Q: The target is a DUF4160 domain-containing protein from Alphaproteobacteria.

Target sequence: MPTVAWILGYAIVFFFEDHAPPHFHVRGKGVEAKFDLAELTLVEIKGQLRPAEIRAIRDWARRHLPALYRAWNMVQDGETPPRIGG

Starting antibody Fv: VH: EVQLVESGGDLVKPGGSLKLSCAASRFTLSKYTMSWVRQTPDKRLEWVATIKPKRGATYYPDSVKGRFTISRDNAKNTLYLQMSSLRSEDTAMYYCARSKNGLFDYWGQGTSVTVSS VL: DVVMTQTPLSLPVSLGDQASISCRSSQSLLYSADDSELHWYLQKPGQSPKVLMYKASNRFSGVSDRFSGSGSGTDFTLKISRVEAEDLGVYFCSQLLMHPPTFGAGTKLELK

Backbone model:
């Protein structure tokens, strides 16, 4: 369950998930959220993210989109992805 | 040397079906991401199907989704592409390809599919 | 989808010429500070595509040092320092980083 980054105190995490479109998870502070990579849409959430937090996560993800796709591909191939950004 | 050998290409009528095979040798096919890529008469390359290792998640572009099914037989070390509801735009040379580290590192020689009245 | 745009589509040359082929992606392929996931394939007449360059600038095993690749992010170039007859064919750039995999339309390197 590799964590690749921390944004606003949330962990950005990738899981192995057969048959799913590329996505990442946001976990922490009682929140568990899922964002797709194709449009960076929040597709599932448990708990709440404030609109400003969603915008910050999406802006960060947009800047690192190639690295996020590589991390997804590595995890689906059973490899541990590197940390992304700061 | 890794080898990929496609077969099963033929002339078929629109609406018909065809099953392509790709025999792999000198590597275990189920441990790699495997794909079908086609080359249309205008020489453009178009990805048409992928199967992932392990549980074998499959992916297709909208142009073939619901009509094509990629599969593999691990005992025979063979990749398949079941094509149905064929259209004239499916006319192409079909290659199987292995992916490693985001790269199609080995391609077969291709098998020709023509969909024509 | 990531659109891969190659120019020129046809490149007539004389043997011994330098050749330069451009590939532009509609989204950045830069996944780390120095690495872009852009690949080049060569399809010689009557053959299937074969890997030429990977990650923009790395020659695949057995590829002549007459080939060099450059570029980062969205703009990439493949150069041939001295064209030989064995270099003739169609050159494709591609990316598999972002789903779905996509290819450029190809650049046909052919004799004048």
């Amino acid at each position: 369950m590799p964590t690749v980054a921390w944004i606003l105190g949330y962990a950005i995490v990738f899981f192995f998930e057969d048959h799913a479109p590329p996505h990442f998870h946001v976990r922490g502070k009682g929140v568990e959220a899922k964002f797709d990579l194709a449009e960076l849409t929040l597709v599932e959430i448990k708990g709440q993210l404030r609109p400003a937090e969603i915008r910050a996560i999406r802006d960060w993800a947009r800047r690192h989109l190639p690295a996020l796709y590589r991390a997804w591909n590595m995890v689906q191939d059973g490899e541990t992805p590197p940390r992304i950004g700061g | 040397e890794v080898q990929l050998v496609e077969s099963g290409g033929d002339l078929v009528k629109p609406g018909g079906s065809l099953k392509l095979s790709c025999a792999a040798s000198r590597f275990t096919l189920s441990k790699y991401t495997m794909s079908w890529v086609r080359q249309t008469p205008d020489k453009r390359l178009e990805w048409v199907a992928t199967i992932k290792p392990k549980r074998g998640a499959t992916y297709y572009p909208d142009s073939v989704k619901g009509r094509f099914t990629i599969s593999r037989d691990n005992a025979k070390n063979t990749l398949y592409l079941q094509m149905s509801s064929l259209r004239s735009e499916d006319t192409a040379m079909y290659y199987c390809a292995r992916s490693k580290n985001g790269l199609f590192d080995y391609w077969g020689q291709g098998t020709s599919v023509t969909v024509s009245s | 989808d990531v659109v891969m745009t190659q120019t020129p589509l046809s490149l007539p040359v004389s043997l011994g010429d330098q050749a330069s082929i451009s590939c532009r992606s509609s989204q950045s392929l830069l996944y780390s500070a120095d690495d872009s996931e852009l690949h080049w394939y060569l399809q010689k007449p009557g053959q299937s595509p074969k890997v030429l360059m990977y990650k923009a600038s790395n020659r695949f095993s057995g590829v002549s040092d007459r080939f060099s690749g450059s570029g980062s992010g969205t703009d990439f170039t493949l150069k041939i320092s001295r064209v030989e007859a064995e270099d003739l064919g169609v050159y494709f750039c591609s990316q598999l980083l972002m789903h779905p995999p996509t290819f450029g339309a190809g650049t046909k390197l052919e004799l004048k």

A: Every structure and binding outcome discussed here is a computational prediction rather than a measurement.

Q: Numbering each chain sequentially, what does VH G56S do?

A: The mutant is predicted to bind about as well as the starting design, which remains the incumbent. G56, in CDR-H2, has no consistent contact with the target, and serine only grazes the target's H19. The added hydroxyl seems to find little to do.

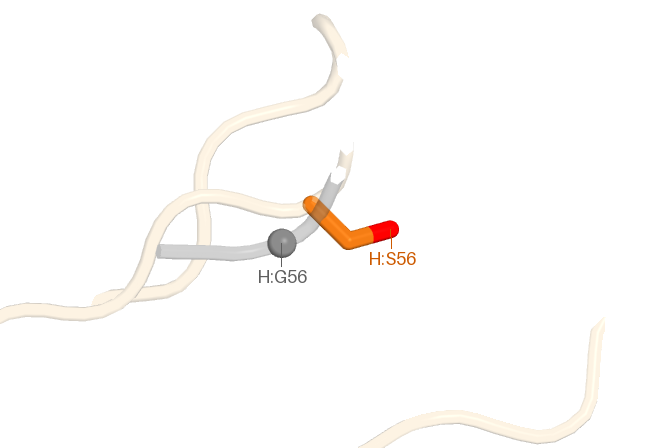
VH G56S, with the old side chain in gray and the new in orange; target residues, blue in these close-ups, are too distant to be drawn here. Each close-up shows one of several predicted models, with close polar atoms joined by dashes; the text follows the consensus of the predictions, so the two can differ.

Q: What about VL Y31R?

A: It is expected to be a much weaker binder and is dropped. Y31, in CDR-L1, rests against the target's P66 and R70, whereas the arginine mutant cannot be placed on the target with confidence. A plausible reason is that it trades a ring suited to packing against proline for a positive charge beside the target's own positive R70.

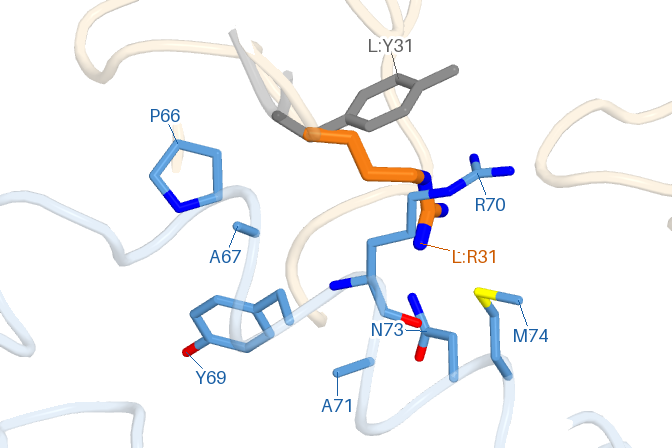
VL Y31R laid onto the earlier design's pose, with target residues P66, A67, Y69, R70, A71, N73 and M74.

Q: And VL Y31F?

A: This mutant is predicted to bind worse, so tyrosine stays. Phenylalanine retains the ring that lies against the target's P66 and R70, yet the model settles on no reliable binding mode. Since only the hydroxyl is removed, a purely hydrophobic ring appears to suit this spot less well.

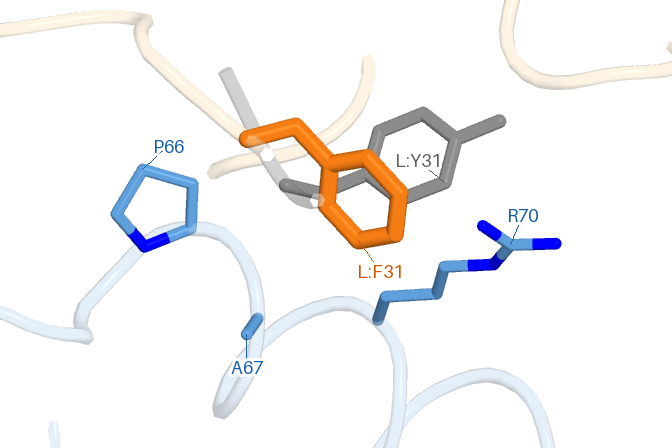
VL Y31F, with target residues P66, A67 and R70.

Q: How does VL L30I fare?

A: The predicted effect is negative, and the incumbent is unchanged. L30 only brushes the target's P66, and with isoleucine the complex becomes uncertain. So slight a contact does not explain the loss. Branching closer to the backbone might disturb the shape of CDR-L1.

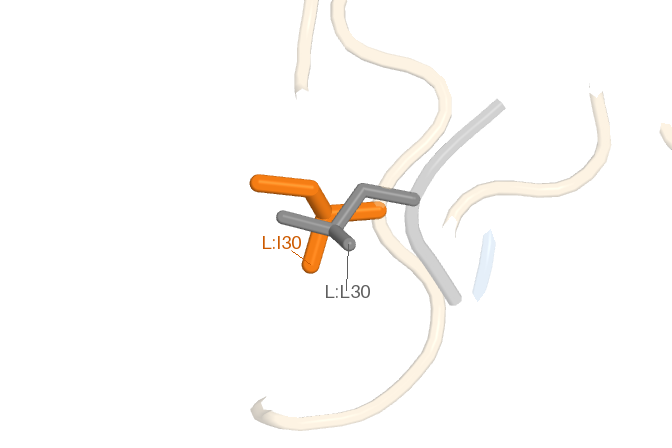
VL L30I, with no target residue near enough to be drawn.

Q: What happens with VH Y59F?

A: Predicted binding is essentially unchanged, and the mutation is not adopted. Y59, in CDR-H2, lightly touches the target's H19 and A20. Phenylalanine instead leans on the target's W72, while VH K52 gains contact with the target's Q76. The contacts rearrange without a net benefit, suggesting that either ring is tolerable here.

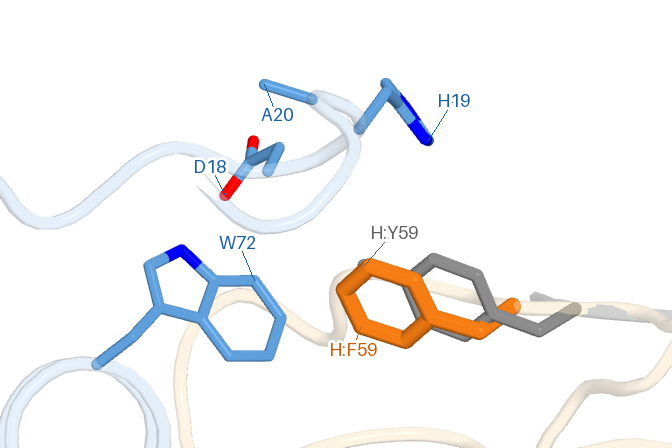
VH Y59F, with target residues D18, H19, A20 and W72.

Q: What does VH R55N/VL M98F do?

A: The pair is expected to enhance affinity, and this mutant becomes the incumbent. In CDR-H2, R55 forms a salt bridge with the target's D18; asparagine replaces that with a hydrogen bond to the same residue and also lies against the target's F16. In CDR-L3, M98 contacts the target's P66 and Y69, and phenylalanine keeps both while reaching L65.

A broad, rigid ring plausibly covers this hydrophobic stretch of helix better than a slender methionine. The two mutations arrive together, though, so neither can be given the credit.

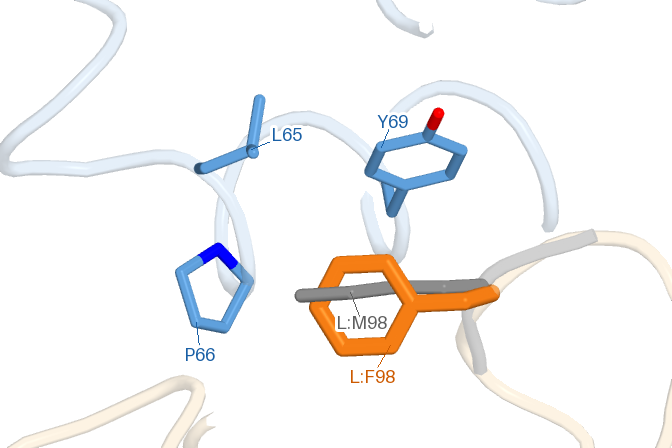
VL M98F, with target residues L65, P66 and Y69.

Q: What about VL S28T/L97F?

A: The predicted effect is strongly negative, and neither mutation is kept. S28, in CDR-L1, makes only glancing contact with the target's P66. L97, in CDR-L3, is much more involved: it nestles against the target's P66, Y69 and R70, and its backbone hydrogen-bonds to the target's N73. The mutant has no dependable placement. Phenylalanine may be too bulky for that niche, although a contribution from S28T cannot be excluded.

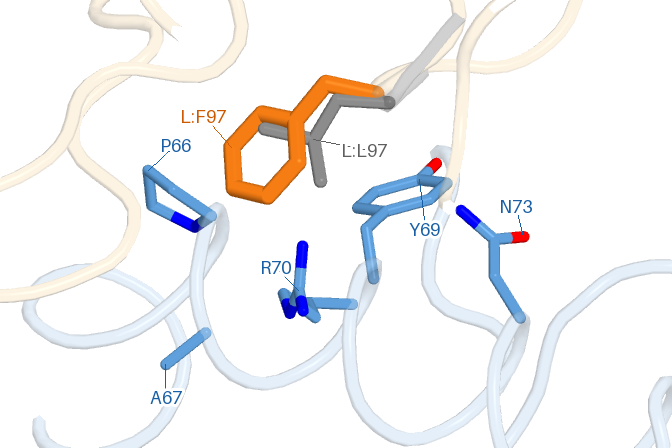
VL L97F laid onto the earlier design's pose, with target residues P66, A67, Y69, R70 and N73.

Q: And VH P53L/N101D/VL L97F?

A: This mutant is predicted to bind far worse, leaving the incumbent in place. VH P53, in CDR-H2, sits at the fringe of the target's Q76 and D77, and VH N101, in CDR-H3, just reaches the target's E79. After the mutations, no convincing complex emerges.

Removing proline could loosen its loop, and aspartate could be repelled by the target's E79. VL L97F is common to this mutant and the previous one, which makes crowding against the target's helix a reasonable suspicion, though it is never tested alone.

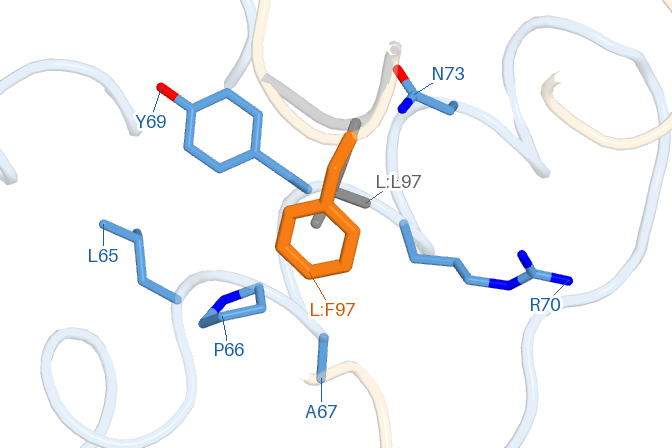
VL L97F laid onto the earlier design's pose, with target residues L65, P66, A67, Y69, R70 and N73.

Q: How does VL L97V fare on its own?

A: It is expected to reduce affinity sharply and is set aside. Leucine's contacts with the target's P66, Y69, R70 and N73 give way to an unresolved binding mode. Valine is shorter by one carbon and may not fill the same space, at least with the neighbors it has in this incumbent.

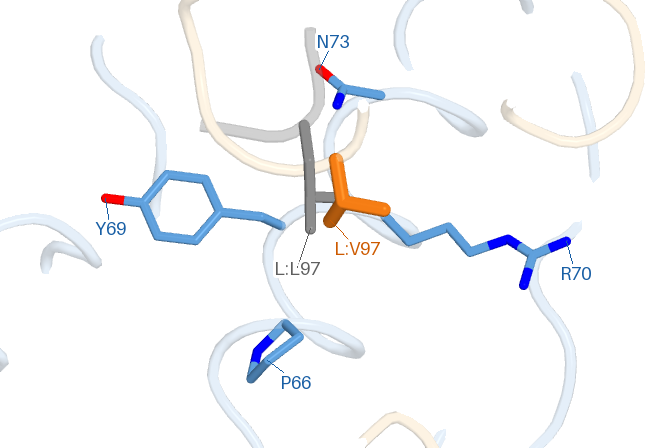
VL L97V, with target residues P66, Y69, R70 and N73.

Q: What does VL Y31S do?

A: The mutant is expected to be a stronger binder and takes over as the incumbent. Serine is far smaller than tyrosine, yet it still contacts the target's P66 and R70. Meanwhile, VL D35 gains a salt bridge with that same R70.

The ring is evidently dispensable, and removing it may let the acidic part of CDR-L1 approach the arginine. Taken with the phenylalanine and arginine mutants, this suggests that the position favors a small, uncharged side chain bearing a hydroxyl.

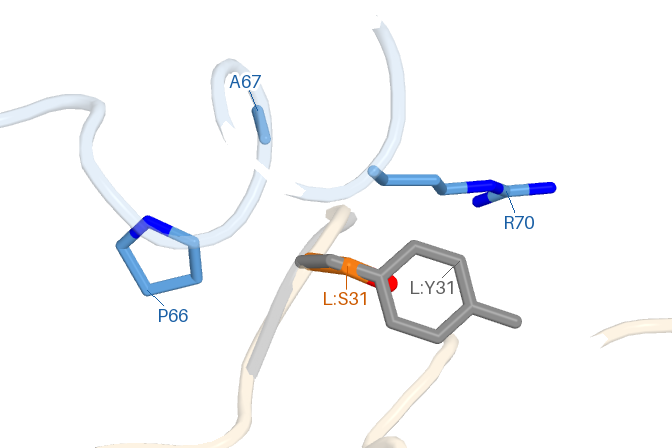
VL Y31S, with target residues P66, A67 and R70.

Q: What happens with VL S32T/L96E?

A: A weaker binder is expected, so the incumbent stands. Position 32, in CDR-L1, skims the target's R70 as either serine or threonine. Position 96, in CDR-L3, is just as marginal to the target's N73 as either leucine or glutamate. These contacts do not account for the decline, and the pairing leaves open which mutation is responsible.

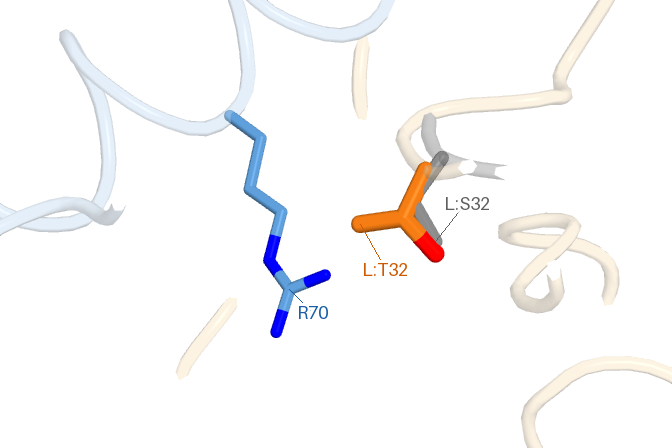
VL S32T, with target residue R70.

Q: What about VL S31T/L97V/H99L?

A: The predicted effect is positive, and all three mutations pass into the new incumbent. T31 keeps serine's contacts with the target's P66 and R70, adds A67, and hydrogen-bonds to R70 through both backbone and side chain. V97 retains the target's P66 and Y69 and the backbone hydrogen bond to N73, but loses contact with R70. In the same CDR-L3 loop, H99 scarcely meets the target's Y69, whereas L99 packs against the target's P22. VH Y59 also shifts from the target's A20 to W72.

Threonine offers a hydroxyl plus an extra methyl for packing, and leucine is a natural partner for a proline ring. Neither can be singled out as the cause. Valine, so costly in the prediction when introduced alone, is accommodated here, which suggests that the fit at VL 97 depends on its surroundings.

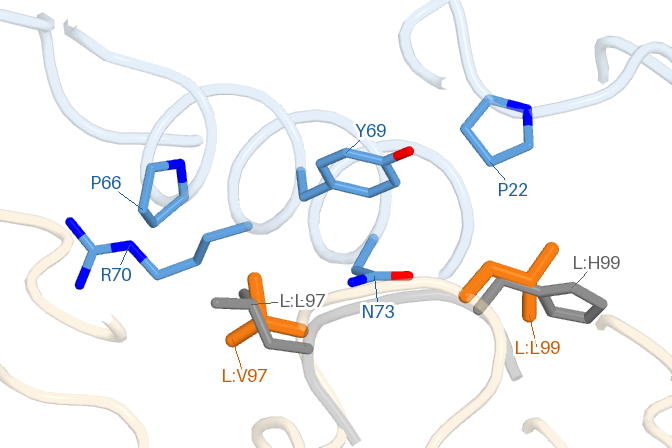
VL L97V and H99L, with target residues P22, P66, Y69, R70 and N73.

Q: And VH G102I?

A: This mutant is predicted to bind better and becomes the incumbent. G102, in CDR-H3, has no side chain and makes no lasting contact, while isoleucine lies against the target's R70 and N73. It probably fills vacant space beside the helix, where the hydrocarbon portion of arginine offers a surface for packing.

Elsewhere, VH K52 gains a hydrogen bond to the target's N73 and VH A57 meets the target's H19, although VL T31 gives up its backbone hydrogen bond to the target's R70.

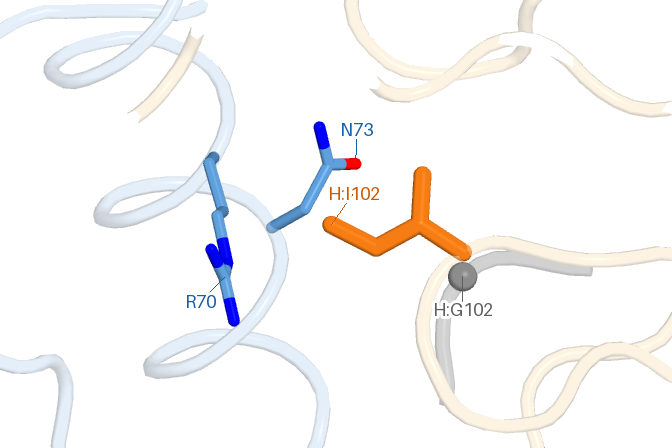
VH G102I, with target residues R70 and N73.

Q: How does VL L96E fare on its own?

A: It is expected to enhance affinity and is carried into the incumbent. Glutamate, like leucine, hardly reaches the target's N73, so direct contact does not explain the gain. Next door, VL V97 exchanges the target's P66 for R70, and VH N55 loses contact with the target's F16.

The benefit may be indirect, through a subtle resetting of CDR-L3 or a more favorable charge in the region facing the target's R70. The earlier mutant containing L96E also carried VL S32T and had a different background, and either difference could explain the contrast.

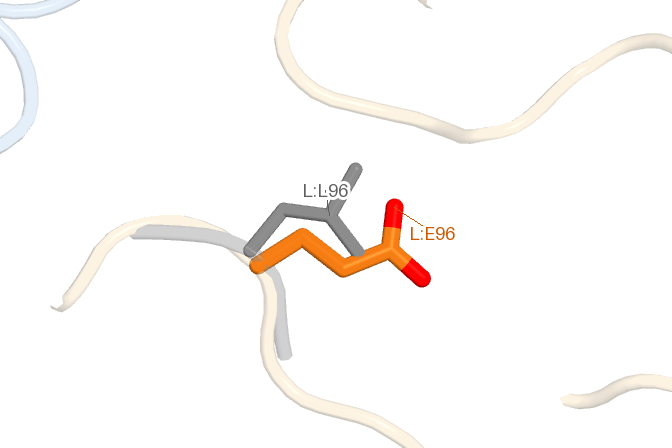
VL L96E, with no target residue close enough to be drawn.

Q: What does VH I102L/VL E96D do?

A: The mutant is expected to be a far weaker binder, and it is not retained. VH L102 fails to maintain isoleucine's contacts with the target's R70 and N73. VL D96 gains a backbone hydrogen bond to the target's N73, while VL V97 slips from the target's R70 back to P66. VH Y59 now packs against the target's A20 but loses a hydrogen bond to its backbone, and VH K52 loses contact with the target's W72.

Leucine and isoleucine are the same size, so the position of the branch may matter at VH 102. The shorter acid at VL 96 could also contribute, and the two effects cannot be separated.

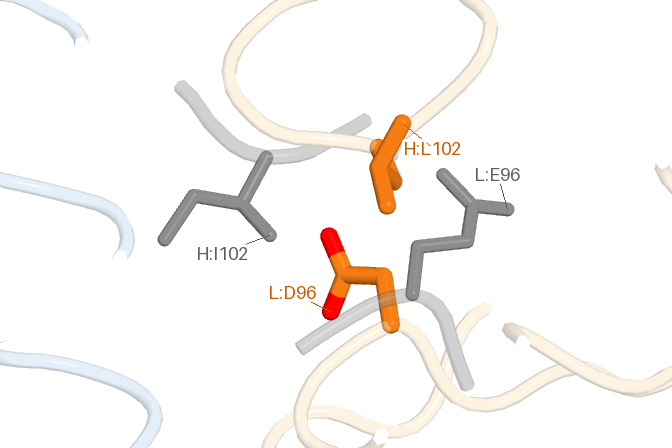
VH I102L/VL E96D, with the old binder laid onto the new pose and no target residue near enough to be drawn.

Q: Which design comes out best overall?

A: The incumbent carrying VH R55N/G102I and VL Y31T/L96E/L97V/M98F/H99L. It is predicted to bind far better than the starting design, and its interface is modelled with confidence.

Final antibody Fv: VH: EVQLVESGGDLVKPGGSLKLSCAASRFTLSKYTMSWVRQTPDKRLEWVATIKPKNGATYYPDSVKGRFTISRDNAKNTLYLQMSSLRSEDTAMYYCARSKNILFDYWGQGTSVTVSS VL: DVVMTQTPLSLPVSLGDQASISCRSSQSLLTSADDSELHWYLQKPGQSPKVLMYKASNRFSGVSDRFSGSGSGTDFTLKISRVEAEDLGVYFCSQEVFLPPTFGAGTKLELK

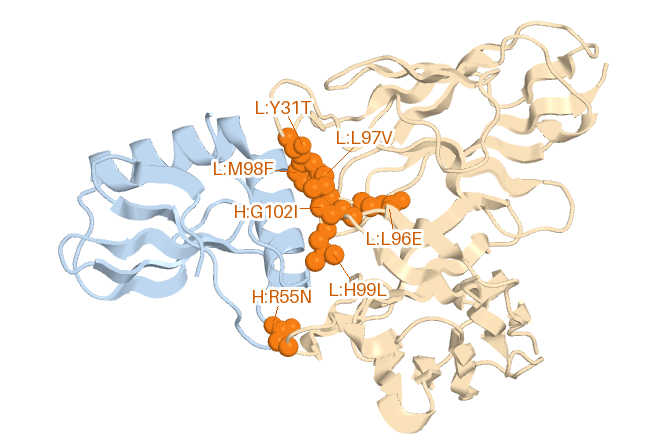
The whole final complex, with the target in pale blue, the binder in pale orange and side chains that differ from the start as orange spheres.

Q: What does this target want from a binder?

A: The predictions favor close packing along the target's helix from L65 to N73. VL F98 supplies an aromatic ring against L65, P66 and Y69, while VL V97 fits against Y69 and R70 and hydrogen-bonds to N73 through its backbone. VL 31 does best with a small hydroxyl-bearing residue beside P66 and R70, and VH 102 with isoleucine against R70 and N73. Hydrophobic VL L99 extends the contact to the target's P22, and glutamate at VL 96 appears to help indirectly in this setting.

VH provides most of the polar contacts. Its T33 hydrogen-bonds to the target's D77, its K52 to N73, and its N55, now in a different pairing, to Q76. VH Y59 rests on the target's W72 and hydrogen-bonds to the backbone of A20, while VH A57 touches the target's H19.

The predictions disfavor arginine or phenylalanine at VL 31 and, less certainly, a bulky ring at VL 97. They also argue against assuming that similar side chains are interchangeable: VL L30I, VL L97V without its accompanying mutations, and VH I102L/VL E96D all look conservative, yet each is predicted to weaken binding.